Engineer: The target is an OST-HTH/LOTUS domain-containing protein from Pseudomonadota, possibly just one domain of it: MRGWLSSNTTDTKPPFPANFLLAALEQSSDEAGWAQLGTFGSYLTKLQPDFDSRLYGYKKLSDLVKAKTELFLTEERLAPGSTLKVLYLRAKQ

The starting nanobody, numbered sequentially along its chain: EVKLVESGGGLVQPGGSLRLSCAASGSISSLFYIGWYRQTPGKQRDLVADISSKGRTIYGDSVKGRFTISRDNTKNTVYLQMNSLKPEDTAVYYCYGVGKGLKSYWGQGTQVTVSS

Structure prediction before any mutation:
Amino acid sequence: MRGWLSSNTTDTKPPFPANFLLAALEQSSDEAGWAQLGTFGSYLTKLQPDFDSRLYGYKKLSDLVKAKTELFLTEERLAPGSTLKVLYLRAKQ
Amino acid sequence: EVKLVESGGGLVQPGGSLRLSCAASGSISSLFYIGWYRQTPGKQRDLVADISSKGRTIYGDSVKGRFTISRDNTKNTVYLQMNSLKPEDTAVYYCYGVGKGLKSYWGQGTQVTVSS
């Protein structure tokens, strides 16, 4: 297990991993700097299998990225030919 | 390829200060972020602080206000200024960085001991 997302069985919670998240976002983004939430989430899990938004108080990754407006801009888009909305995100400049 | 080498560890009394350095063999501006983890025997490594290529800093709650991370791209070095040291800060401190392709790099560690 990687030590930087260690299981905190102590009295302290892990610090919010903003730099990890932003690095993963940059690697999963298109040329315009946007990433689909699902692609971003898959990349996070590939890089750190122990990552879980619930460690930071969020039930879903979408909740985390929507809440962290100081780090992310989010945009909901309709999937082509569908009524389903898909969340996109980019780093706030 | 980046190689990280820590220095500046040692023995210090409670309330004292130390400055750790992490020298990189490659350009630290090529890393998304670089920083410090620490580990006590029998425990997993905990994040102390990290700093991104754009200067965004993150600190563990137990060190906020006491520790300061900084970088000097011209010296290819990241510093951890540790003030108001406590016995609980006793650990091996590791430099850690993440670069392109999300490759991770670890130093070999430097011992910090805070004891009277």
């Amino acid at each position: 297990m990687r030590g930087w997302l260690s299981s905190n069985t102590t009295d302290t919670k892990p610090p919010f991993p903003a730099n990890f998240l932003l690095a993963a976002l940059e690697q999963s983004s298109d040329e315009a700097g946007w990433a689909q939430l699902g692609t971003f989430g898959s990349y996070l899990t590939k890089l750190q299998p122990d990552f879980d938004s619930r460690l930071y108080g969020y039930k879903k990754l979408s909740d985390l990225v929507k809440a962290k407006t100081e780090l992310f801009l989010t945009e909901e888009r309709l999937a082509p030919g569908s009524t389903l909305k898909v969340l996109y995100l980019r780093a706030k400049q | 390829e980046v190689k990280l080498v820590e220095s500046g560890g040692g023995l210090v009394q409670p309330g004292g200060s130390l400055r750790l350095s992490c020298a990189a063999s490659g350009s630290i501006s090529s890393l998304f972020y670089i920083g410090w983890y620490r580990q006590t025997p029998g425990k997993q490594r905990d994040l102390v602080a990290d700093i991104s290529s754009k200067g965004r800093t993150i600190y563990g709650d137990s060190v906020k206000g006491r520790f300061t991370i900084s970088r000097d791209n011209t010296k290819n070095t990241v510093y951890l200024q540790m003030n108001s040291l406590k016995p609980e800060d006793t650990a091996v401190y590791y430099c850690y960085g993440v670069g392109k392709g999300l490759k991770s790099y670890w130093g070999q560690g430097t011992q910090v001991t805070v004891s009277s």

Analyst: Every structure and binding outcome here is a computed prediction, not a measurement.

Engineer: What happens with the binder's Tyr33 to Arg, in CDR1?

Analyst: It ranks worse, so the starting sequence remains the working design. Tyr33 lies against the target's Asn19, Phe20 and Ala23, while the Arg design has no reliable placement. A flexible, charged chain probably suits this largely nonpolar patch less than a ring does.

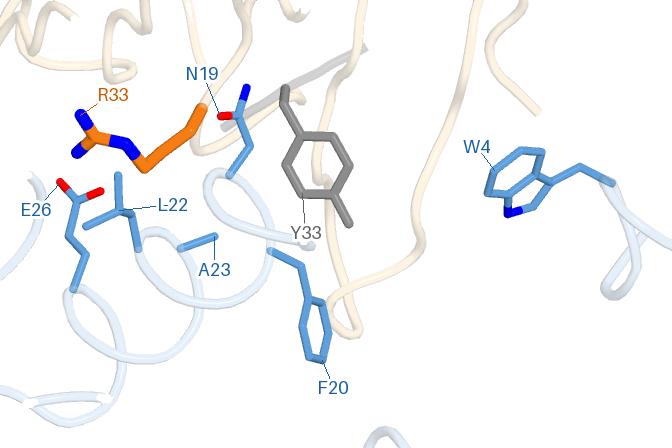
Tyr33 to Arg near the target's Asn19, Phe20 and Ala23, with the old side chain gray, the new orange and target residues blue. The close-ups each come from a single predicted structure, whose polar contacts are dashed; a bond that most other predictions lack is treated as absent in the text.

Engineer: And Ile58 to Val, in CDR2?

Analyst: This is predicted to bind far more tightly and becomes the working design. Ile58 touches the target's Ala18, whereas Val58 meets Pro15. The shorter hydrophobic side chain may fit more comfortably beside that target loop.

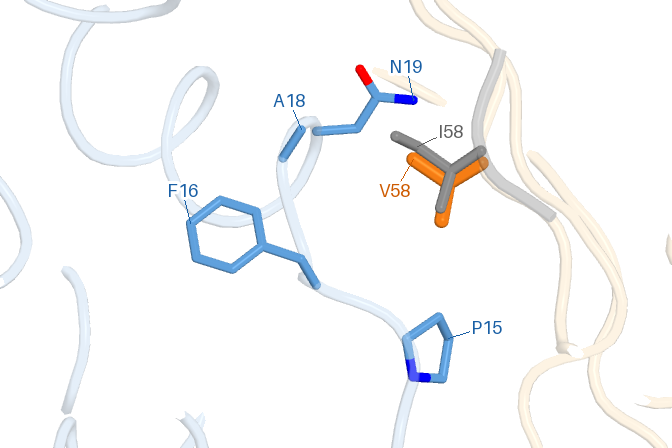
Ile58 to Val, with the target's Pro15 and Ala18.

Engineer: How about Ser52 to Trp in CDR2, with Gly101 to Asp and Leu102 to Phe in CDR3?

Analyst: The design ranks far lower and is dropped. Originally, Ser52 grazes the target's Asn19, Gly101 makes a backbone hydrogen bond to Gln27, and Leu102 contacts Gln27, Tyr43 and Leu47. No dependable complex emerges afterward. Added bulk or charge could be responsible, but the substitutions cannot be separated here.

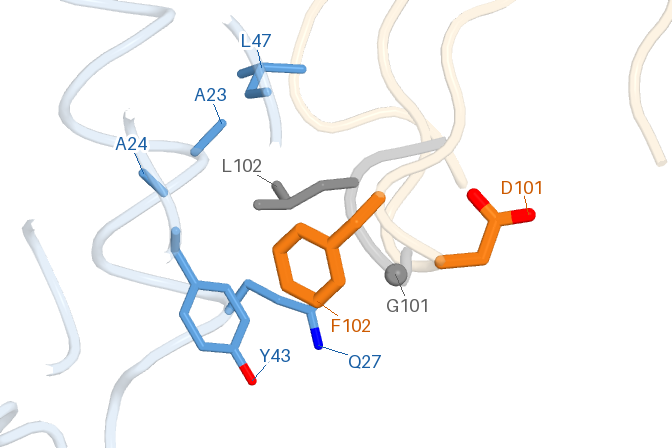
Leu102 to Phe and Gly101 to Asp, laid onto the earlier pose, near the target's Gln27, Tyr43 and Leu47.

Engineer: What does Gly101 to Phe do?

Analyst: It is expected to be a weaker binder, so Gly stays. The backbone bond to the target's Gln27 survives, but the ring adds no contact, and the binder's Val58 loses the target's Pro15. A side chain here may disturb how the nanobody sits.

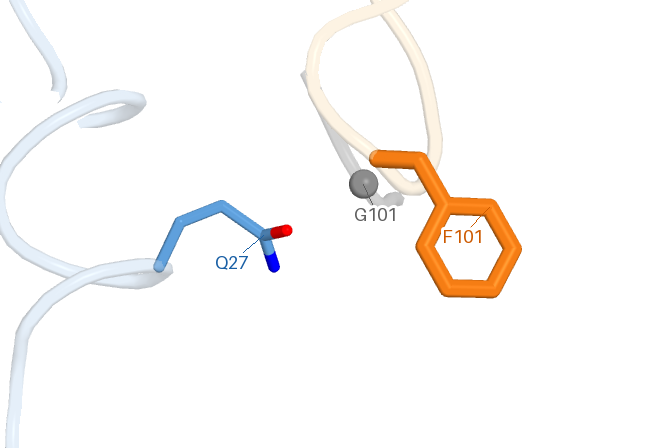
Gly101 to Phe beside the target's Gln27.

Engineer: Take Phe32 to Leu in CDR1, Ser52 to Asn and Leu102 to Met together.

Analyst: That ranks better, and all three enter the working design. With the binder repositioned, Leu32 keeps the target's Ala23 and Gln27 but gives up Glu26, and Asn52 hydrogen-bonds to Asn19. Met102 retains Leu's partners and also reaches Phe20, Ala23 and Ala24. Its flexible chain plausibly follows this nonpolar surface well, though no single substitution can take the credit.

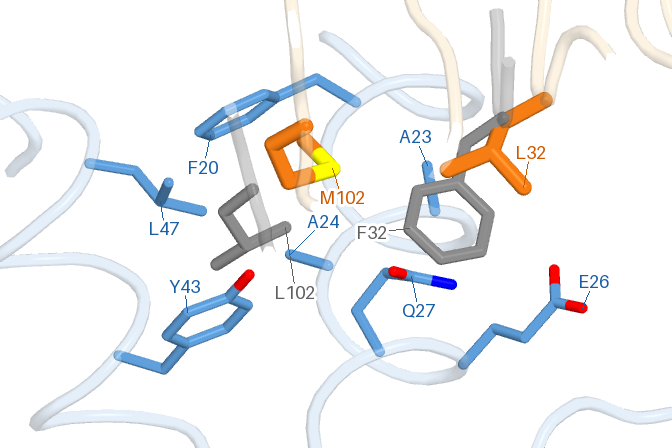
Leu102 to Met and Phe32 to Leu, with the target's Phe20, Ala23, Ala24 and Gln27.

Engineer: What about Leu32 to Tyr, Tyr33 to Val and Asn52 to Asp?

Analyst: The combination is inferior by the score and is set aside. Tyr32 reaches the target's Glu26, but Val33 loses Phe20 and Ala23, and Asp52 touches Asn19 without hydrogen bonding. The binder moves, gaining contacts with the target's Gln48, Pro17 and Asn19, while its Arg56 leaves Leu22 and Leu71 and its Met102 leaves Phe20. Poorer coverage of Phe20 may outweigh the gains.

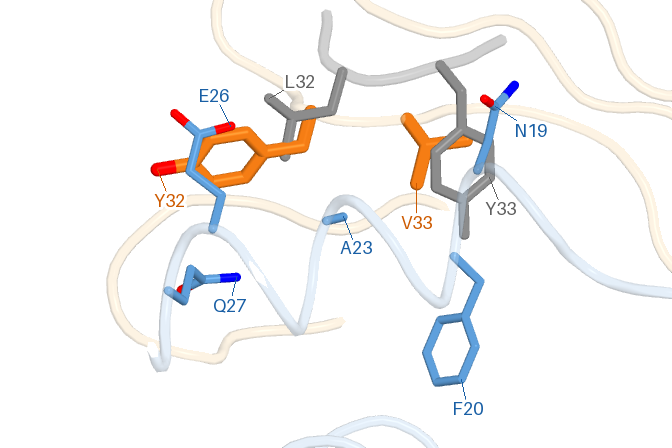
Leu32 to Tyr and Tyr33 to Val, near the target's Phe20, Ala23 and Glu26.

Engineer: And Lys100 to Thr, in CDR3?

Analyst: It ranks far worse, and Lys stays. Lys100 only brushes the target's Gln27, yet the Thr design cannot be placed with confidence. So slight a contact does not explain the loss; a branched side chain might alter the loop's shape.

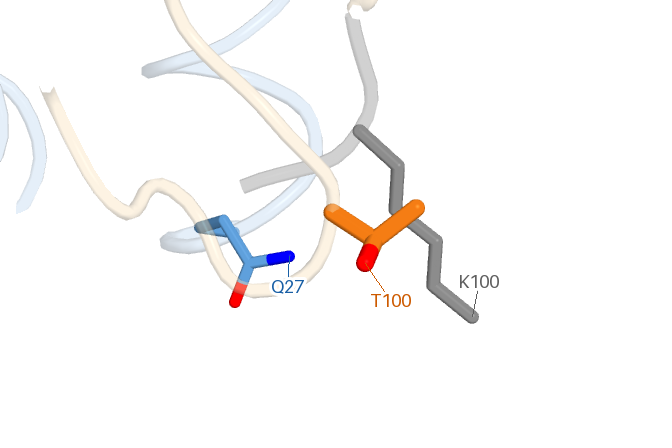
Lys100 to Thr beside the target's Gln27.

Engineer: How does Arg56 to Ile, in CDR2, fare?

Analyst: It is expected to be a stronger binder and is now the working design. The backbone bond to the target's Asn19 persists, while Arg's contacts with Leu22 and Leu71 disappear. In the adjusted fit, the binder's Val98 meets the target's Leu47, and the binder's Asp50 nestles less closely against Asn19. Shedding a long, charged chain may allow better seating.

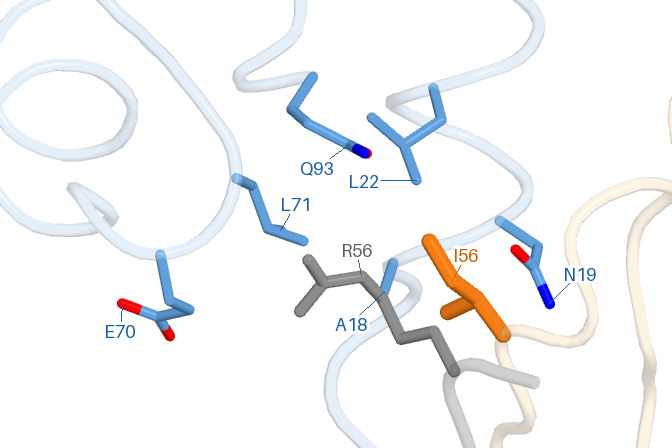
Arg56 to Ile, with the target's Asn19, Leu22 and Leu71.

Engineer: What of Tyr33 to Leu, Ile51 to Val in CDR2, and Gly101 to Asp?

Analyst: Together they are predicted to bind far more weakly, and none is kept. Leu33 holds the target's Asn19 and Phe20 but misses Ala23, Asp101 loses the Gln27 bond, and position 51 remains peripheral. The binder slides, gaining contacts with Gln48, Pro17 and Asn19, but its Val58 leaves Pro15 and Ala18 and its Met102 leaves Phe20. The lost nonpolar packing probably matters.

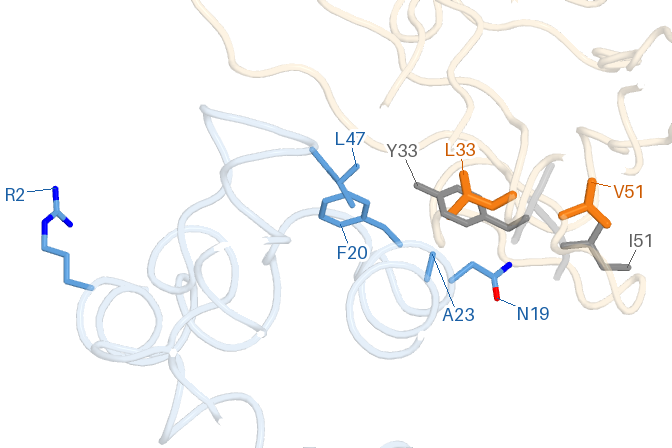
Tyr33 to Leu and Ile51 to Val, near the target's Asn19, Phe20 and Ala23.

Engineer: And Gly101 to Asp alone?

Analyst: It ranks lower, so the working design stands. Asp101 finds no stable partner. The binder's Lys100 takes over the backbone bond to Gln27 and its Leu32 reaches Glu26, but its Val98 loses the target's Leu47 and its Met102 loses Phe20 and Ala23. Since Phe also hurts, Gly's small size or flexibility seems important. The previous design's larger drop suggests its other substitutions add a cost.

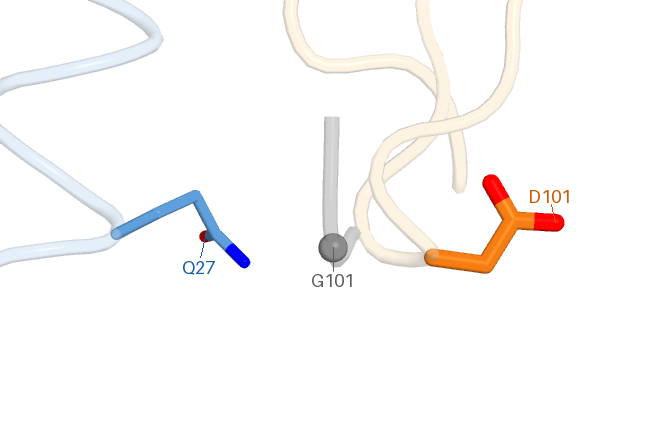
Gly101 to Asp beside the target's Gln27.

Engineer: What does Ile51 to Thr do?

Analyst: It ranks about the same and is not adopted. Either residue only skims the target's Asn19, so the added polarity probably has little to act on.

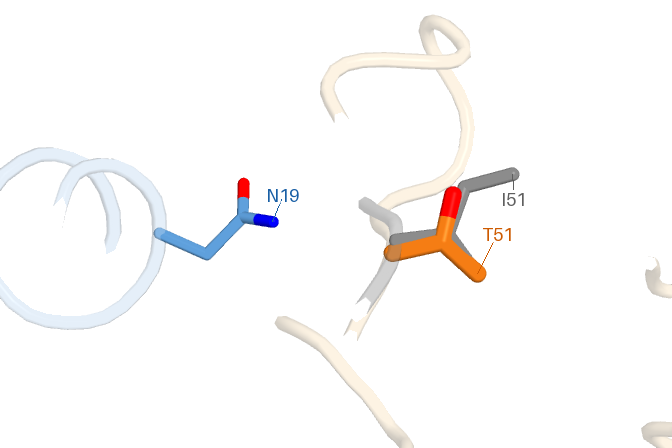
Ile51 to Thr near the target's Asn19.

Engineer: How about Val98 to Tyr, in CDR3?

Analyst: That is far inferior by the score, and Val stays. Tyr98 contacts the target's Ala23 instead of Leu47, while the binder's Met102 loses Phe20, Ala23 and Ala24. The large ring appears to crowd out its neighbor.

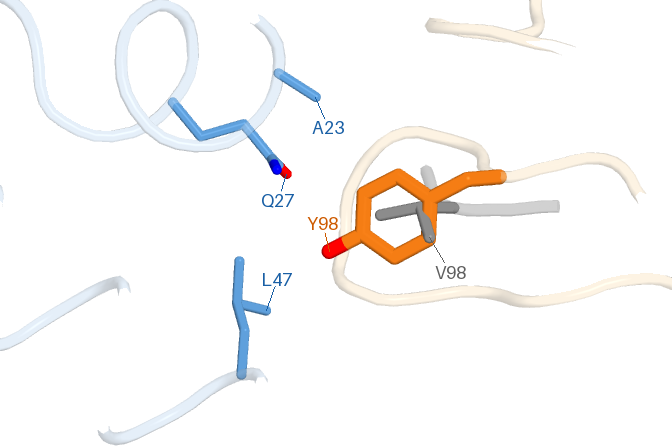
Val98 to Tyr, with the target's Ala23, Gln27 and Leu47.

Engineer: And Val98 to Leu?

Analyst: This ranks far lower and is also discarded. Leu98 loses the target's Leu47 and merely grazes Ala23. Being hydrophobic is apparently not enough: both larger residues suggest that Val's compact shape matters.

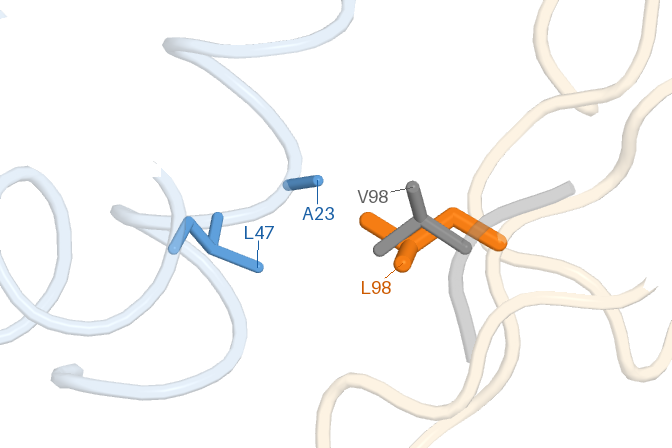
Val98 to Leu, with the target's Ala23 and Leu47.

Engineer: Consider Leu32 to Glu, Asp50 to Trp in CDR2, and Tyr96 to Phe in CDR3.

Analyst: The design is expected to be a far weaker binder and is dropped. Beforehand, Leu32 rests on the target's Ala23 and Gln27, Asp50 hydrogen-bonds to Asn19, and Tyr96 is at the edge of the target's Leu47. Afterward, no trustworthy arrangement appears. Charge beside Ala23 or bulk replacing a polar partner could each hurt, but neither is isolated.

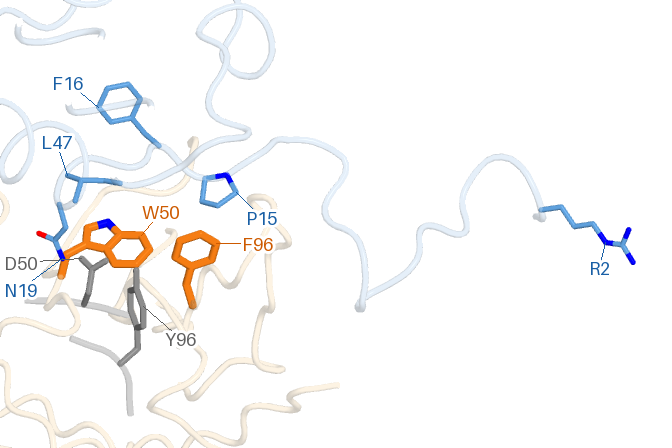
Asp50 to Trp and Tyr96 to Phe, with the target's Asn19 and Leu47.

Engineer: What about Thr57 to Ser, in CDR2?

Analyst: The ranking is essentially unchanged, and Thr stays. Both make only glancing contact with the target's Asn19, so the methyl group seems to contribute little.

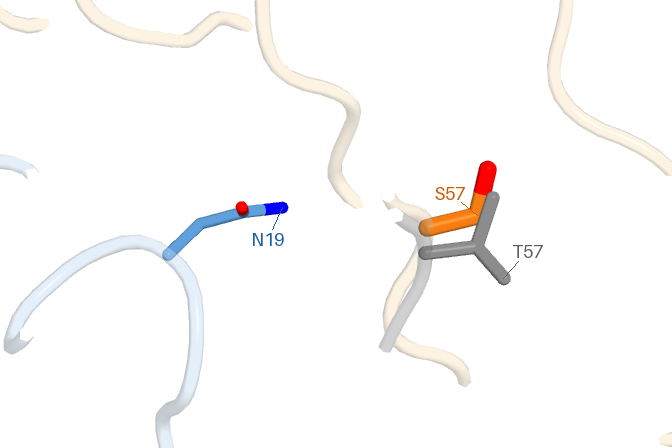
Thr57 to Ser near the target's Asn19.

Engineer: And Asn52 to Gly?

Analyst: It ranks about level, leaving the working design as it is. Gly52 gives up the hydrogen bond and close contact with the target's Asn19. That bond therefore looks dispensable, which suggests the earlier three-part gain owes more to Leu32 or Met102.

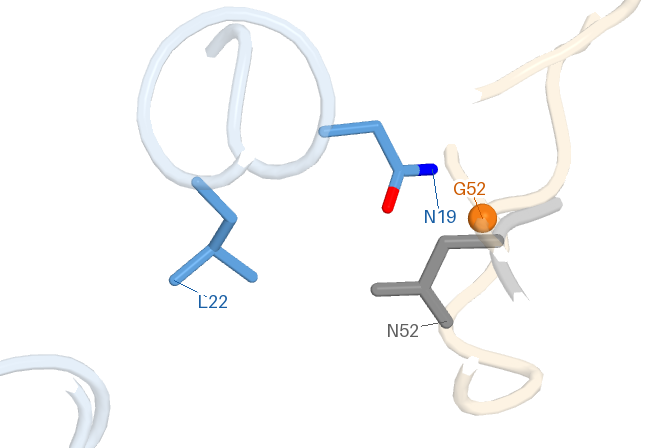
Asn52 to Gly, with the target's Asn19 and Leu22.

Engineer: How does Tyr33 to Asp fare?

Analyst: It is predicted to bind far more weakly, so Tyr stays. The nanobody docks differently, with Asp33 touching the target's Pro17 and Asn19 and hydrogen-bonding to the backbone of Ala18, Asn19 and Phe20. Those bonds apparently cannot replace the ring's packing against Phe20 and Ala23.

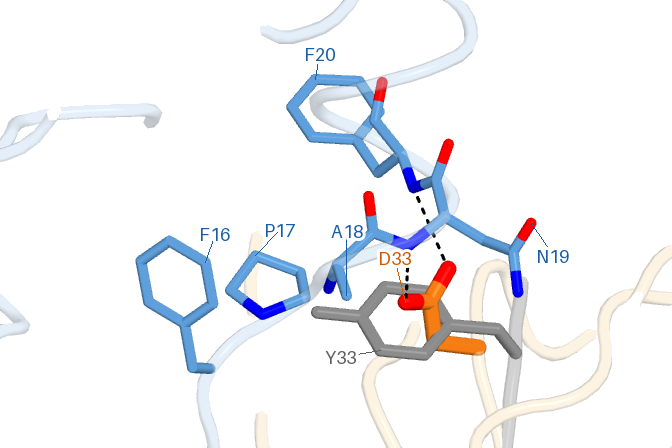
Tyr33 to Asp, with the old binder laid onto the new pose, near the target's Pro17, Ala18, Asn19 and Phe20.

Engineer: Which design is best overall?

Analyst: The one carrying Phe32 to Leu, Ser52 to Asn, Arg56 to Ile, Ile58 to Val and Leu102 to Met. It ranks far better than the start, with a confidently modeled interface: EVKLVESGGGLVQPGGSLRLSCAASGSISSLLYIGWYRQTPGKQRDLVADINSKGITVYGDSVKGRFTISRDNTKNTVYLQMNSLKPEDTAVYYCYGVGKGMKSYWGQGTQVTVSS

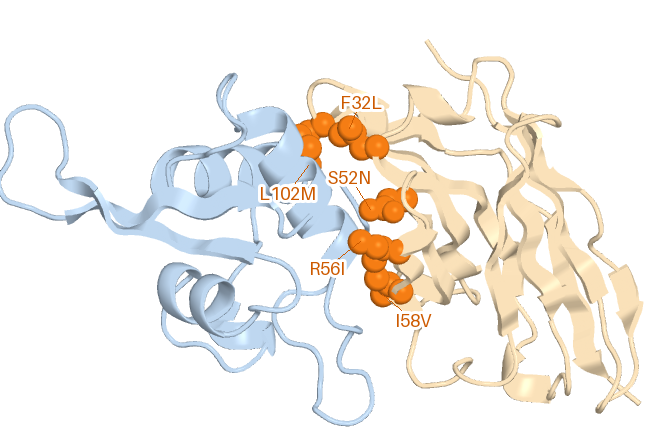
The final complex, target pale blue and binder pale orange, with side chains that differ from the start as orange spheres.

Engineer: What does this target want from a binder?

Analyst: The predictions favor close nonpolar coverage of its helical surface at Phe20, Ala23, Ala24, Tyr43 and Leu47. On the binder, that means an aromatic Tyr33, a flexible Met102 and a compact Val98, with Leu32 alongside. Small, hydrophobic Val58 suits the target's Pro15 and Ala18, and the binder's framework Leu47 also meets Pro15.

The polar anchors are the target's Asn19, held by the binder's Asp50 and the backbone of Ile56, and Gln27, held by the backbone of Gly101. Binder positions 51, 52 and 57 tolerate the single substitutions tried. The predictions argue against charge at 33, larger residues at 98, adding a side chain at 101, Thr in place of Lys100, and trading nonpolar packing for extra hydrogen bonds.